# Interface edits in a nanobody directed at a Nocardia IPT/TIG domain

The target is an IPT/TIG domain-containing protein from Nocardia, and the sequence used may represent a single domain. The site is a threonine- and glycine-rich surface of strands and adjoining loops. The binder is a 117-residue nanobody (VHH).

Target sequence: MESAGPQSESGHLPVQRKNLHRTRRHRPTITSISPTSGPTTGGNSVTISGAGFTGPLTVRFGSTATTFTIDSATQITAVAPGGSGAMQVTVTGSGGTSNGLTYTYV

Starting binder: QVQLQESGGGLVQAGGSLRLSCAASGSGLNLDARGWYRQAPGKQRELVAVIFGKYIHYADSVKGRFTISRDNAKNTVYLQMDSLRPEDTAVYYCNAQDLSRPAYPYWGQGTQVTVSS

Residues are numbered sequentially along each chain, not by an antibody scheme. All structures, and the binding outcomes judged from them, are computed rather than measured.

At the start, the binder's CDR3 lies against target residues Gly55 to Leu57 and Ala65 to Ile70. CDR2 reaches target Gly43, Thr66, Thr67, Pro81 and Gly82, while framework residues Tyr37 and Trp107 rest on target Thr69. Each round edits the working design, the best one so far.

## Round 1: Q97W and L99K

Together, Q97W and L99K are predicted to strongly disfavor complex formation. In the binder's CDR3, Gln97 hydrogen-bonds to target Thr67 and the Phe68 backbone, and Leu99 lies against target Ala65 and Thr66. The variant has no reliable pose. Either the bulky indole or the charged lysine could be responsible, and both are dropped.

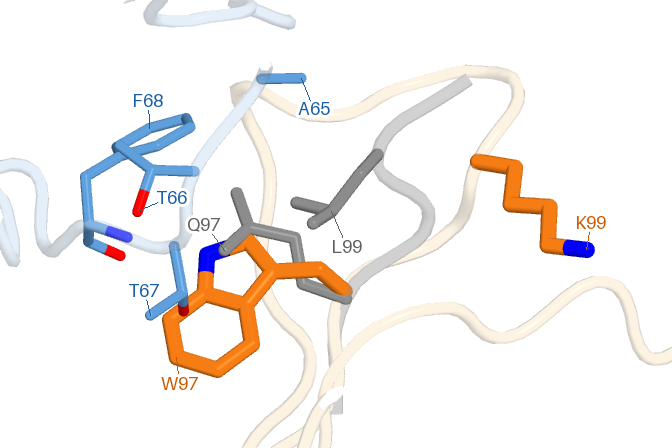
Q97W and L99K, overlaid on the earlier pose, by target Ala65 to Phe68 (old side chains gray, new ones orange, target blue). These views use one predicted model apiece and draw its polar contacts as dashes; the description keeps to bonds found in a majority of the models.

## Round 2: Y104P

Y104P against the working design: the predicted advantage goes to the working design. The binder's Tyr104 covers target Ala4, Gly55, Pro56 and Ile70 and hydrogen-bonds to the Gly55 backbone, whereas proline reaches only Pro56. Binder Ala103 also loses its backbone bond with target Leu57, and the framework leaves target Thr69. Proline's constrained backbone may disturb the seating of CDR3.

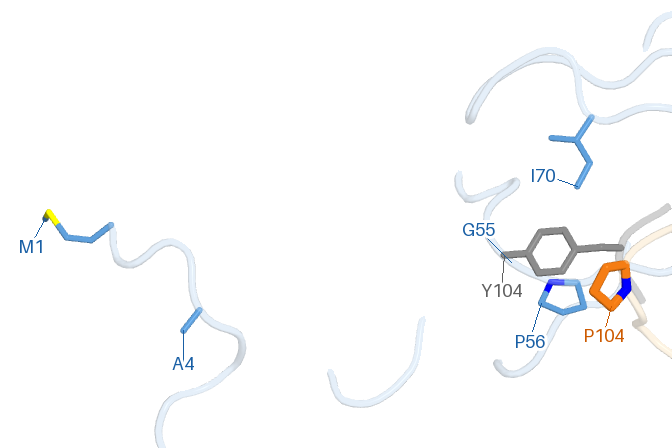
Y104P with target Ala4, Gly55, Pro56 and Ile70.

## Round 3: A33F and V50A

If the binder undergoes A33F and V50A, its complex is expected to form far less readily. Binder Ala33 in CDR1 grazes target Thr67, and Val50 in CDR2 sits against the same threonine. With one enlarged and the other trimmed, no dependable pose emerges. Crowding and lost packing are both possible causes.

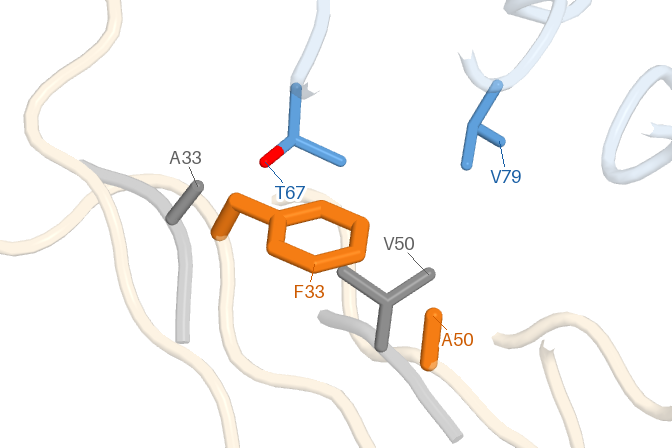
A33F and V50A with target Thr67 and Val79.

## Round 4: A103E and Y104H

With A103E and Y104H, the binder is predicted to be much poorer than the working design. Binder Ala103 pairs backbone to backbone with target Leu57, and Tyr104 covers the neighboring loop. The variant cannot be placed with confidence. A charge and a more polar ring may suit this largely nonpolar patch badly, though their effects are not separated.

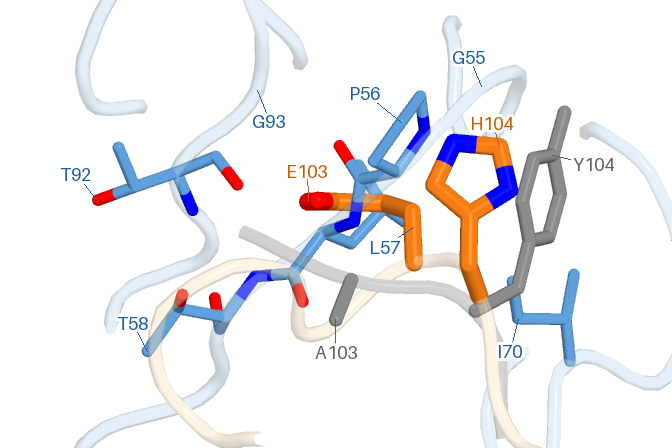
A103E and Y104H, overlaid on the earlier pose, near target Gly55 to Thr58 and Ile70.

## Round 5: Q97F

Q97F severely compromises predicted affinity and leaves no credible pose. Phenylalanine cannot reproduce the hydrogen bonds from binder Gln97 to target Thr67 and Phe68, and its ring may not fit. This edit alone suggests that the change at position 97 could account for round 1.

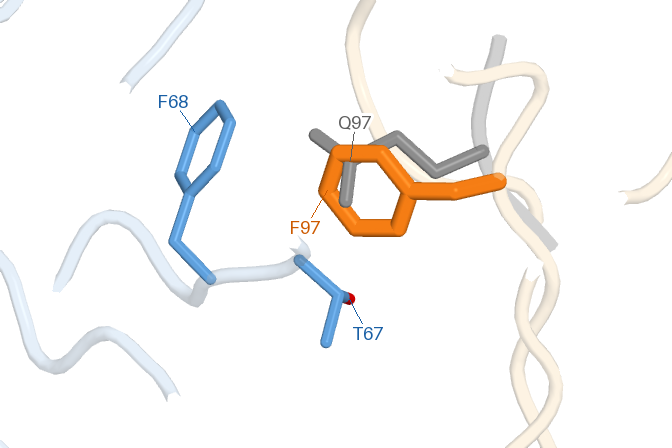
Q97F with target Thr67 and Phe68.

## Round 6: Y104F

In the Y104F variant, modelled recognition of the target is essentially intact. Binder Phe104 still covers target Gly55, Pro56 and Ile70, but lacks the hydrogen bond to Gly55 and the contact with Ala4. The tyrosine hydroxyl therefore appears dispensable. With no gain, the working design keeps Tyr104.

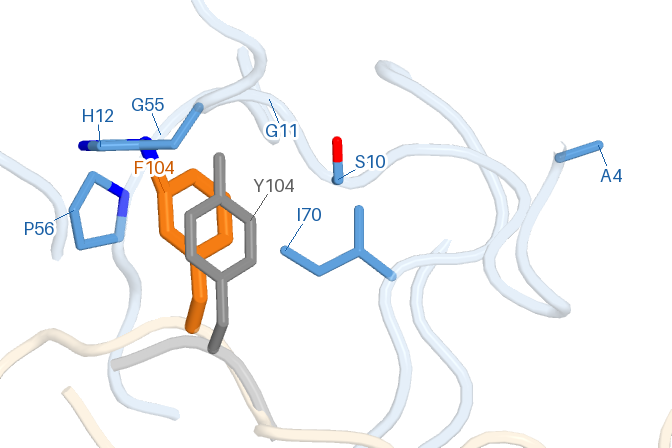
Y104F with target Ala4, Gly55, Pro56 and Ile70.

## Round 7: A33L and L99K

A33L with L99K is expected to weigh heavily against complex formation. Leucine adds bulk where binder Ala33 skims target Thr67, and lysine places a charge where binder Leu99 meets target Ala65 and Thr66. No reliable pose results. Each position has now been changed in different unfavorable pairs, but neither has been isolated.

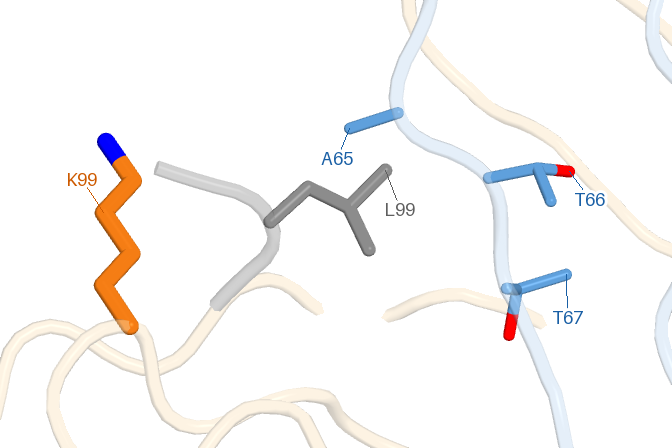
L99K, overlaid on the earlier pose, by target Ala65, Thr66 and Thr67.

## Round 8: F52M and H57Y

F52M and H57Y against the working design: the predicted advantage goes to the variant. In CDR2, binder Met52 keeps the contacts of Phe52 with target Thr66 and Thr67 but gives up Pro81. Binder His57 hydrogen-bonded to the target's Gly43 backbone; the longer Tyr57 spans Gly42, Gly43 and Pro81 and bonds to the Gly82 backbone. Binder Tyr55 no longer packs against target Gly82.

Glycine-rich loops expose their backbone, which may suit a flat ring with a polar tip. The gain belongs to the pair, and both edits are carried forward.

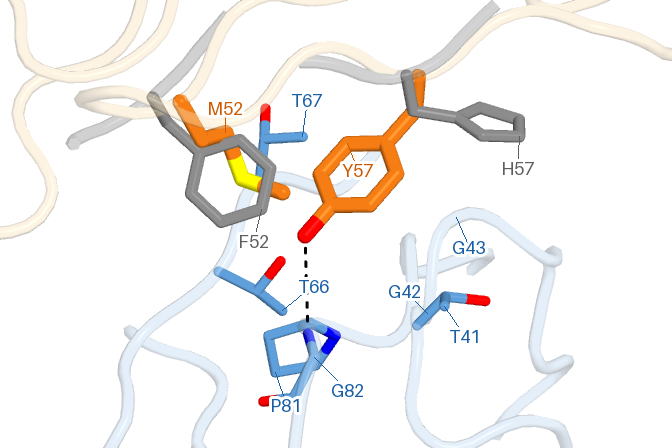
F52M and H57Y with target Gly42, Gly43, Thr66, Thr67, Pro81 and Gly82.

## Round 9: A103S

With A103S, the complex is expected to form more readily. Binder Ser103 preserves the backbone pairing with target Leu57. Elsewhere, binder Leu99 gains contact with target Thr67, and the backbone of binder Arg101 loses its bond to target Thr58. The hydroxyl makes no evident new bond, so a small adjustment of CDR3 may explain the gain. Ser103 joins the working design.

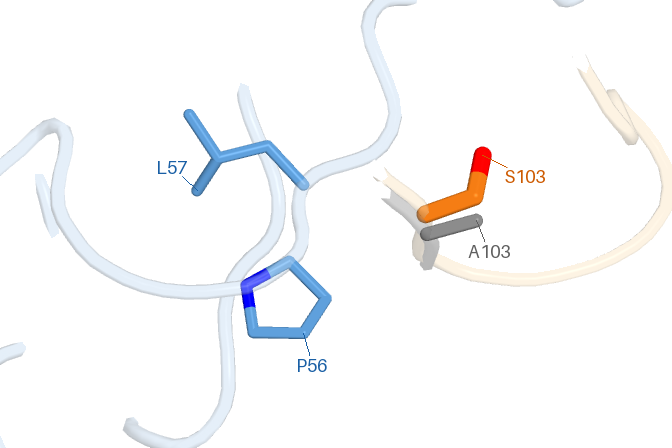
A103S with target Pro56 and Leu57.

## Round 10: K54E and Y104L

K54E and Y104L give a binder that is predicted to be better than the working design. Binder position 54 in CDR2 makes no lasting target contact as lysine or glutamate. Binder Leu104 stays on target Gly55 and Pro56 but loses tyrosine's hydrogen bond and its reach to Ile70. The contacts do not explain the gain, which could come from the charge reversal or the smaller side chain. Both edits are kept.

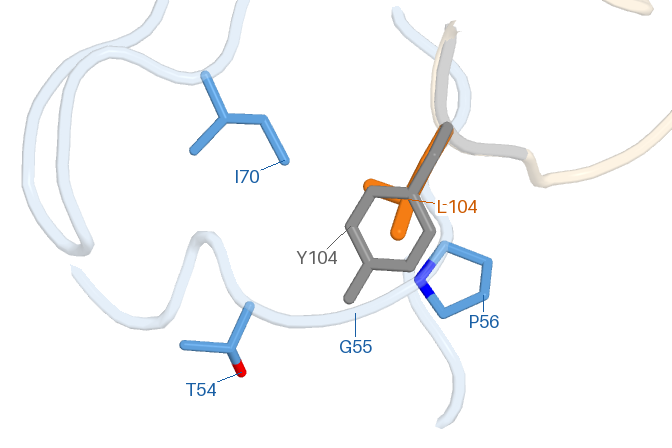
Y104L with target Thr54, Gly55, Pro56 and Ile70.

## Round 11: R101A and L104Y

R101A with L104Y lowers predicted affinity. Binder position 101 only brushes target Leu57 and Thr58, before and after. The restored Tyr104 regains target Ile70 and the bond to Gly55, while binder Ala33, which packs against target Thr67 in the working design, loses that contact. The result is consistent with a preference for Leu104, but the accompanying R101A prevents a firm assignment.

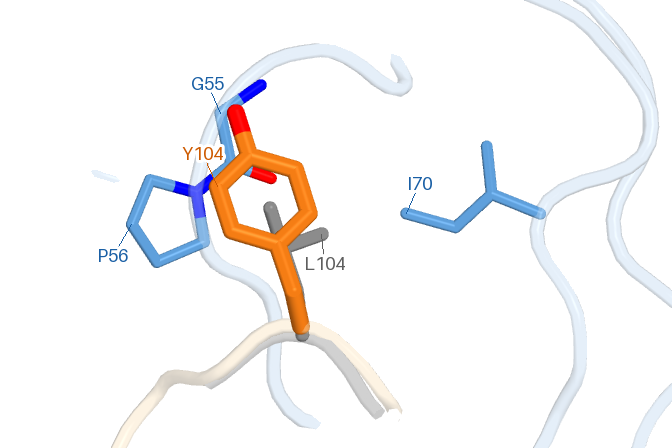
L104Y with target Gly55, Pro56 and Ile70.

## Round 12: R101K and P105L

In the variant carrying R101K and P105L, modelled recognition is much poorer. Binder Lys101 remains as peripheral as the arginine. Binder Pro105 hardly reaches target Phe68, whereas Leu105 presses against Phe68 and Thr69, and binder Ala33 again leaves target Thr67. Losing proline's rigidity or adding bulk may displace the loop.

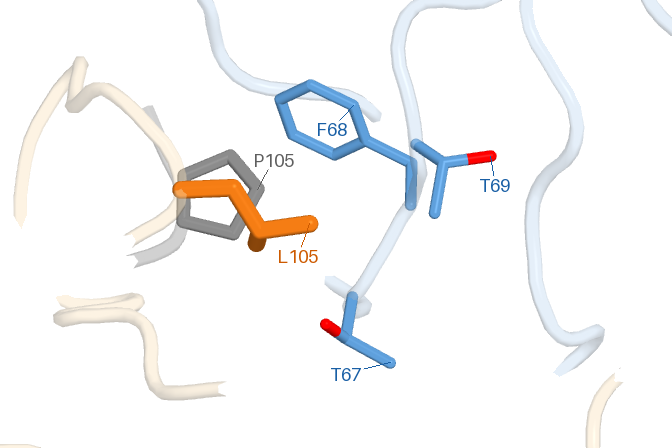
P105L with target Thr67, Phe68 and Thr69.

## Round 13: P102L and S103Y

P102L with S103Y is predicted to strongly disfavor complex formation. Binder Leu102 keeps proline's contacts with target Pro56 and Leu57 and extends to Thr92 and Gly93, while Tyr103 retains the backbone pairing. Binder Val50, Arg101 and Pro105 also gain contacts, but Ala33 and Leu99 lose target Thr67. The larger side chains may reseat CDR3 unfavorably despite touching more surface.

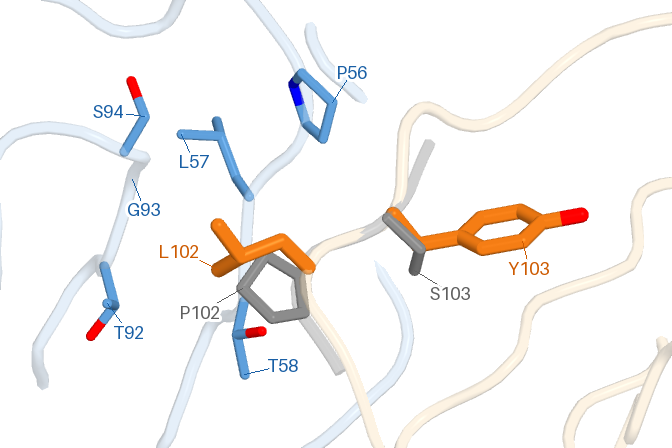
P102L and S103Y with target Pro56, Leu57, Thr92 and Gly93.

## Round 14: S103T and L104F

S103T and L104F against the working design: a large predicted advantage to the working design. Binder Thr103 still pairs with target Leu57, and Phe104 adds contact with target Ile70. The bond from binder Arg101 to target Thr58 returns, and binder Ala33 loses target Thr67. Since phenylalanine matched tyrosine in round 6, threonine's branching is a plausible culprit, though the pair does not establish this.

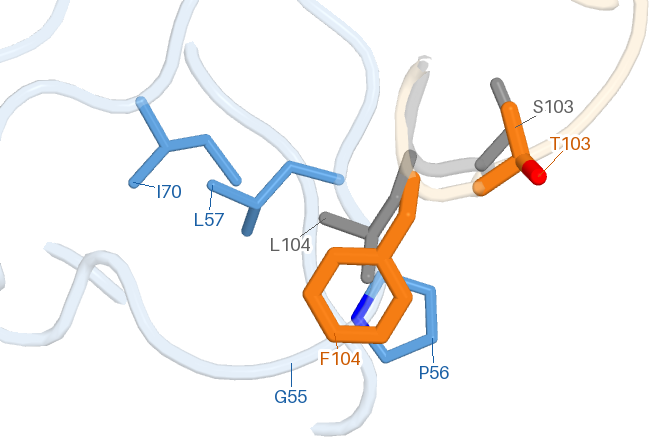
S103T and L104F with target Gly55, Pro56, Leu57 and Ile70.

## Round 15: S103I

If the binder undergoes S103I, its complex is expected to form much less readily. The backbone bond to target Leu57 survives. As in round 13, binder Arg101 bonds to target Thr58 and binder Pro105 meets target Phe68, while binder Ala33 and Leu99 come away from target Thr67. One edit produces this shift, suggesting that position 103 has little room beyond alanine or serine.

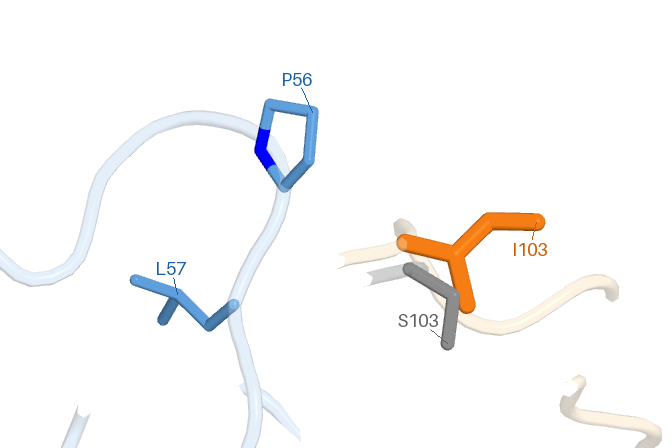
S103I with target Pro56 and Leu57.

## Round 16: Q97Y

Q97Y is predicted to make a far poorer binder than the working design. The hydrogen bonds of binder Gln97 to target Thr67 and Phe68 vanish, and Tyr97 finds no stable partner. The pose shifts, taking binder Ala33 and Leu99 off target Thr67. Even with a hydroxyl, an aromatic ring appears unable to replace the slender amide.

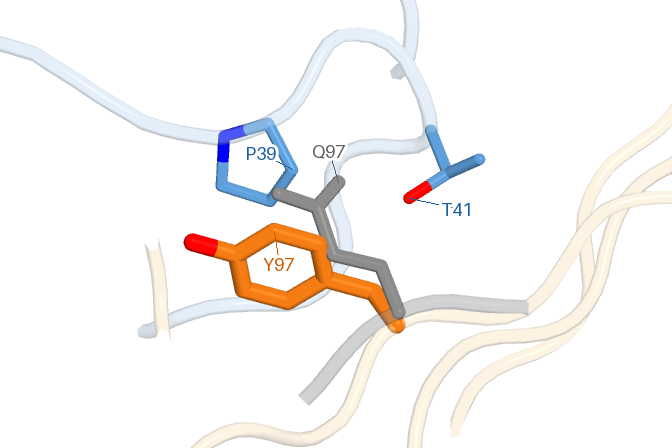
Q97Y, with the old binder overlaid on the new pose, near target Pro39 and Thr41.

## Round 17: S103P

S103P sharply reduces predicted affinity, and no trustworthy pose is found. Binder Ser103 engages target Leu57 through its backbone. Proline lacks an amide hydrogen and restricts backbone angles, either of which could break that pairing.

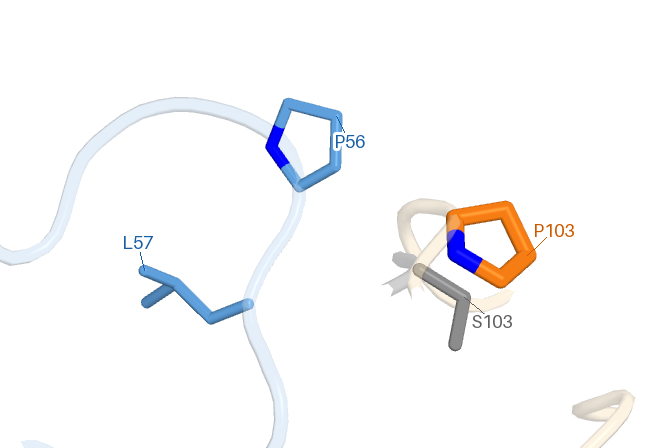
S103P with target Pro56 and Leu57.

## Round 18: Y57S

In the Y57S variant, modelled recognition is about unchanged. Binder Ser57 only grazes target Gly42 and Gly43, giving up Pro81 and the bond to Gly82, and binder Met52 loses a contact with target Val79. However, binder Tyr55 forms hydrogen bonds to the target's Thr41 and Gly43 backbone, which may compensate. Tyr57 stays in the working design but appears replaceable.

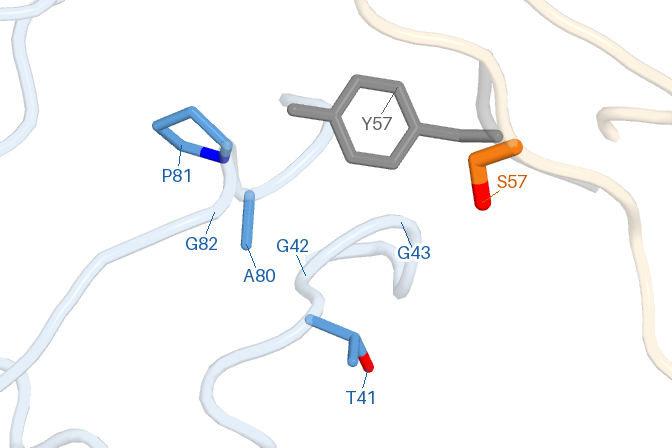
Y57S with target Thr41 to Gly43 and Ala80 to Gly82.

## Round 19: R101K

R101K is predicted to leave complex formation largely unaffected. Binder Lys101, like the arginine, keeps a positive charge and only skims target Leu57 and Thr58. This neutral result points to P105L as the likely cause of the loss in round 12. Arg101 is retained.

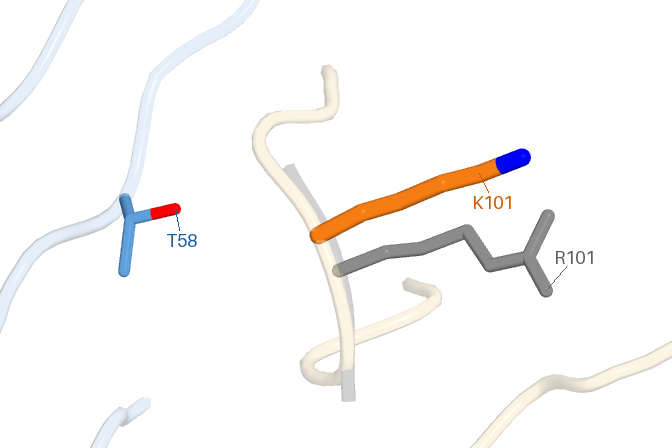
R101K with target Thr58.

## The final design

The best design is that of round 10, carrying F52M, K54E, H57Y, A103S and Y104L. Its interface is modelled with confidence, and its predicted binding is far better than that of the starting binder.

Final binder: QVQLQESGGGLVQAGGSLRLSCAASGSGLNLDARGWYRQAPGKQRELVAVIMGEYIYYADSVKGRFTISRDNAKNTVYLQMDSLRPEDTAVYYCNAQDLSRPSLPYWGQGTQVTVSS

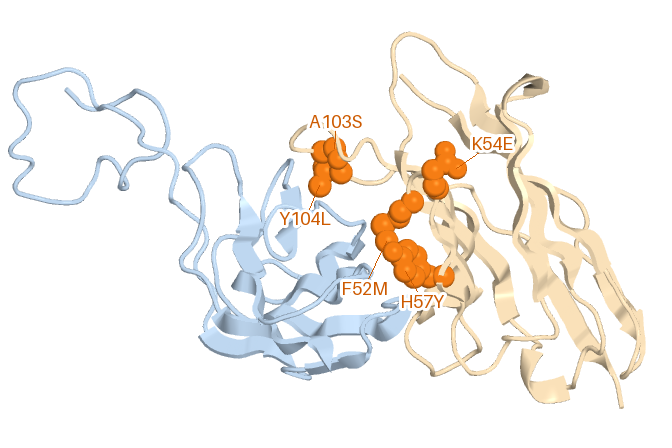
The final complex, with the target pale blue, the binder pale orange and side chains that differ from the start as orange spheres.

## What the target wants from a binder

The predictions favor an interface centered on target Thr67 and Phe68. Binder Gln97 supplies the hydrogen bonds there, and aromatic replacements should be avoided. Binder Ala33, Met52 and Leu99 provide nonpolar packing around target Thr67, and loss of the Ala33 contact repeatedly accompanies poorer predicted binding. Bulk at binder position 33 and lysine at 99 are suspect, although tested only in pairs. The framework completes this surface, with Tyr37 and Trp107 on target Thr69 and Leu47 on target Val79.

At target Gly55 to Leu57, the predictions favor a small residue at binder position 103, preferably serine, whose backbone can pair with Leu57. Position 104 suits a nonpolar side chain such as leucine and needs no hydroxyl. Proline is disfavored at both positions, while the existing Pro102 and Pro105 are best retained. The edges appear more tolerant, accepting tyrosine or serine at binder position 57 and arginine or lysine at 101. Overall, the predictions favor keeping CDR3 well seated over adding contacts with larger side chains.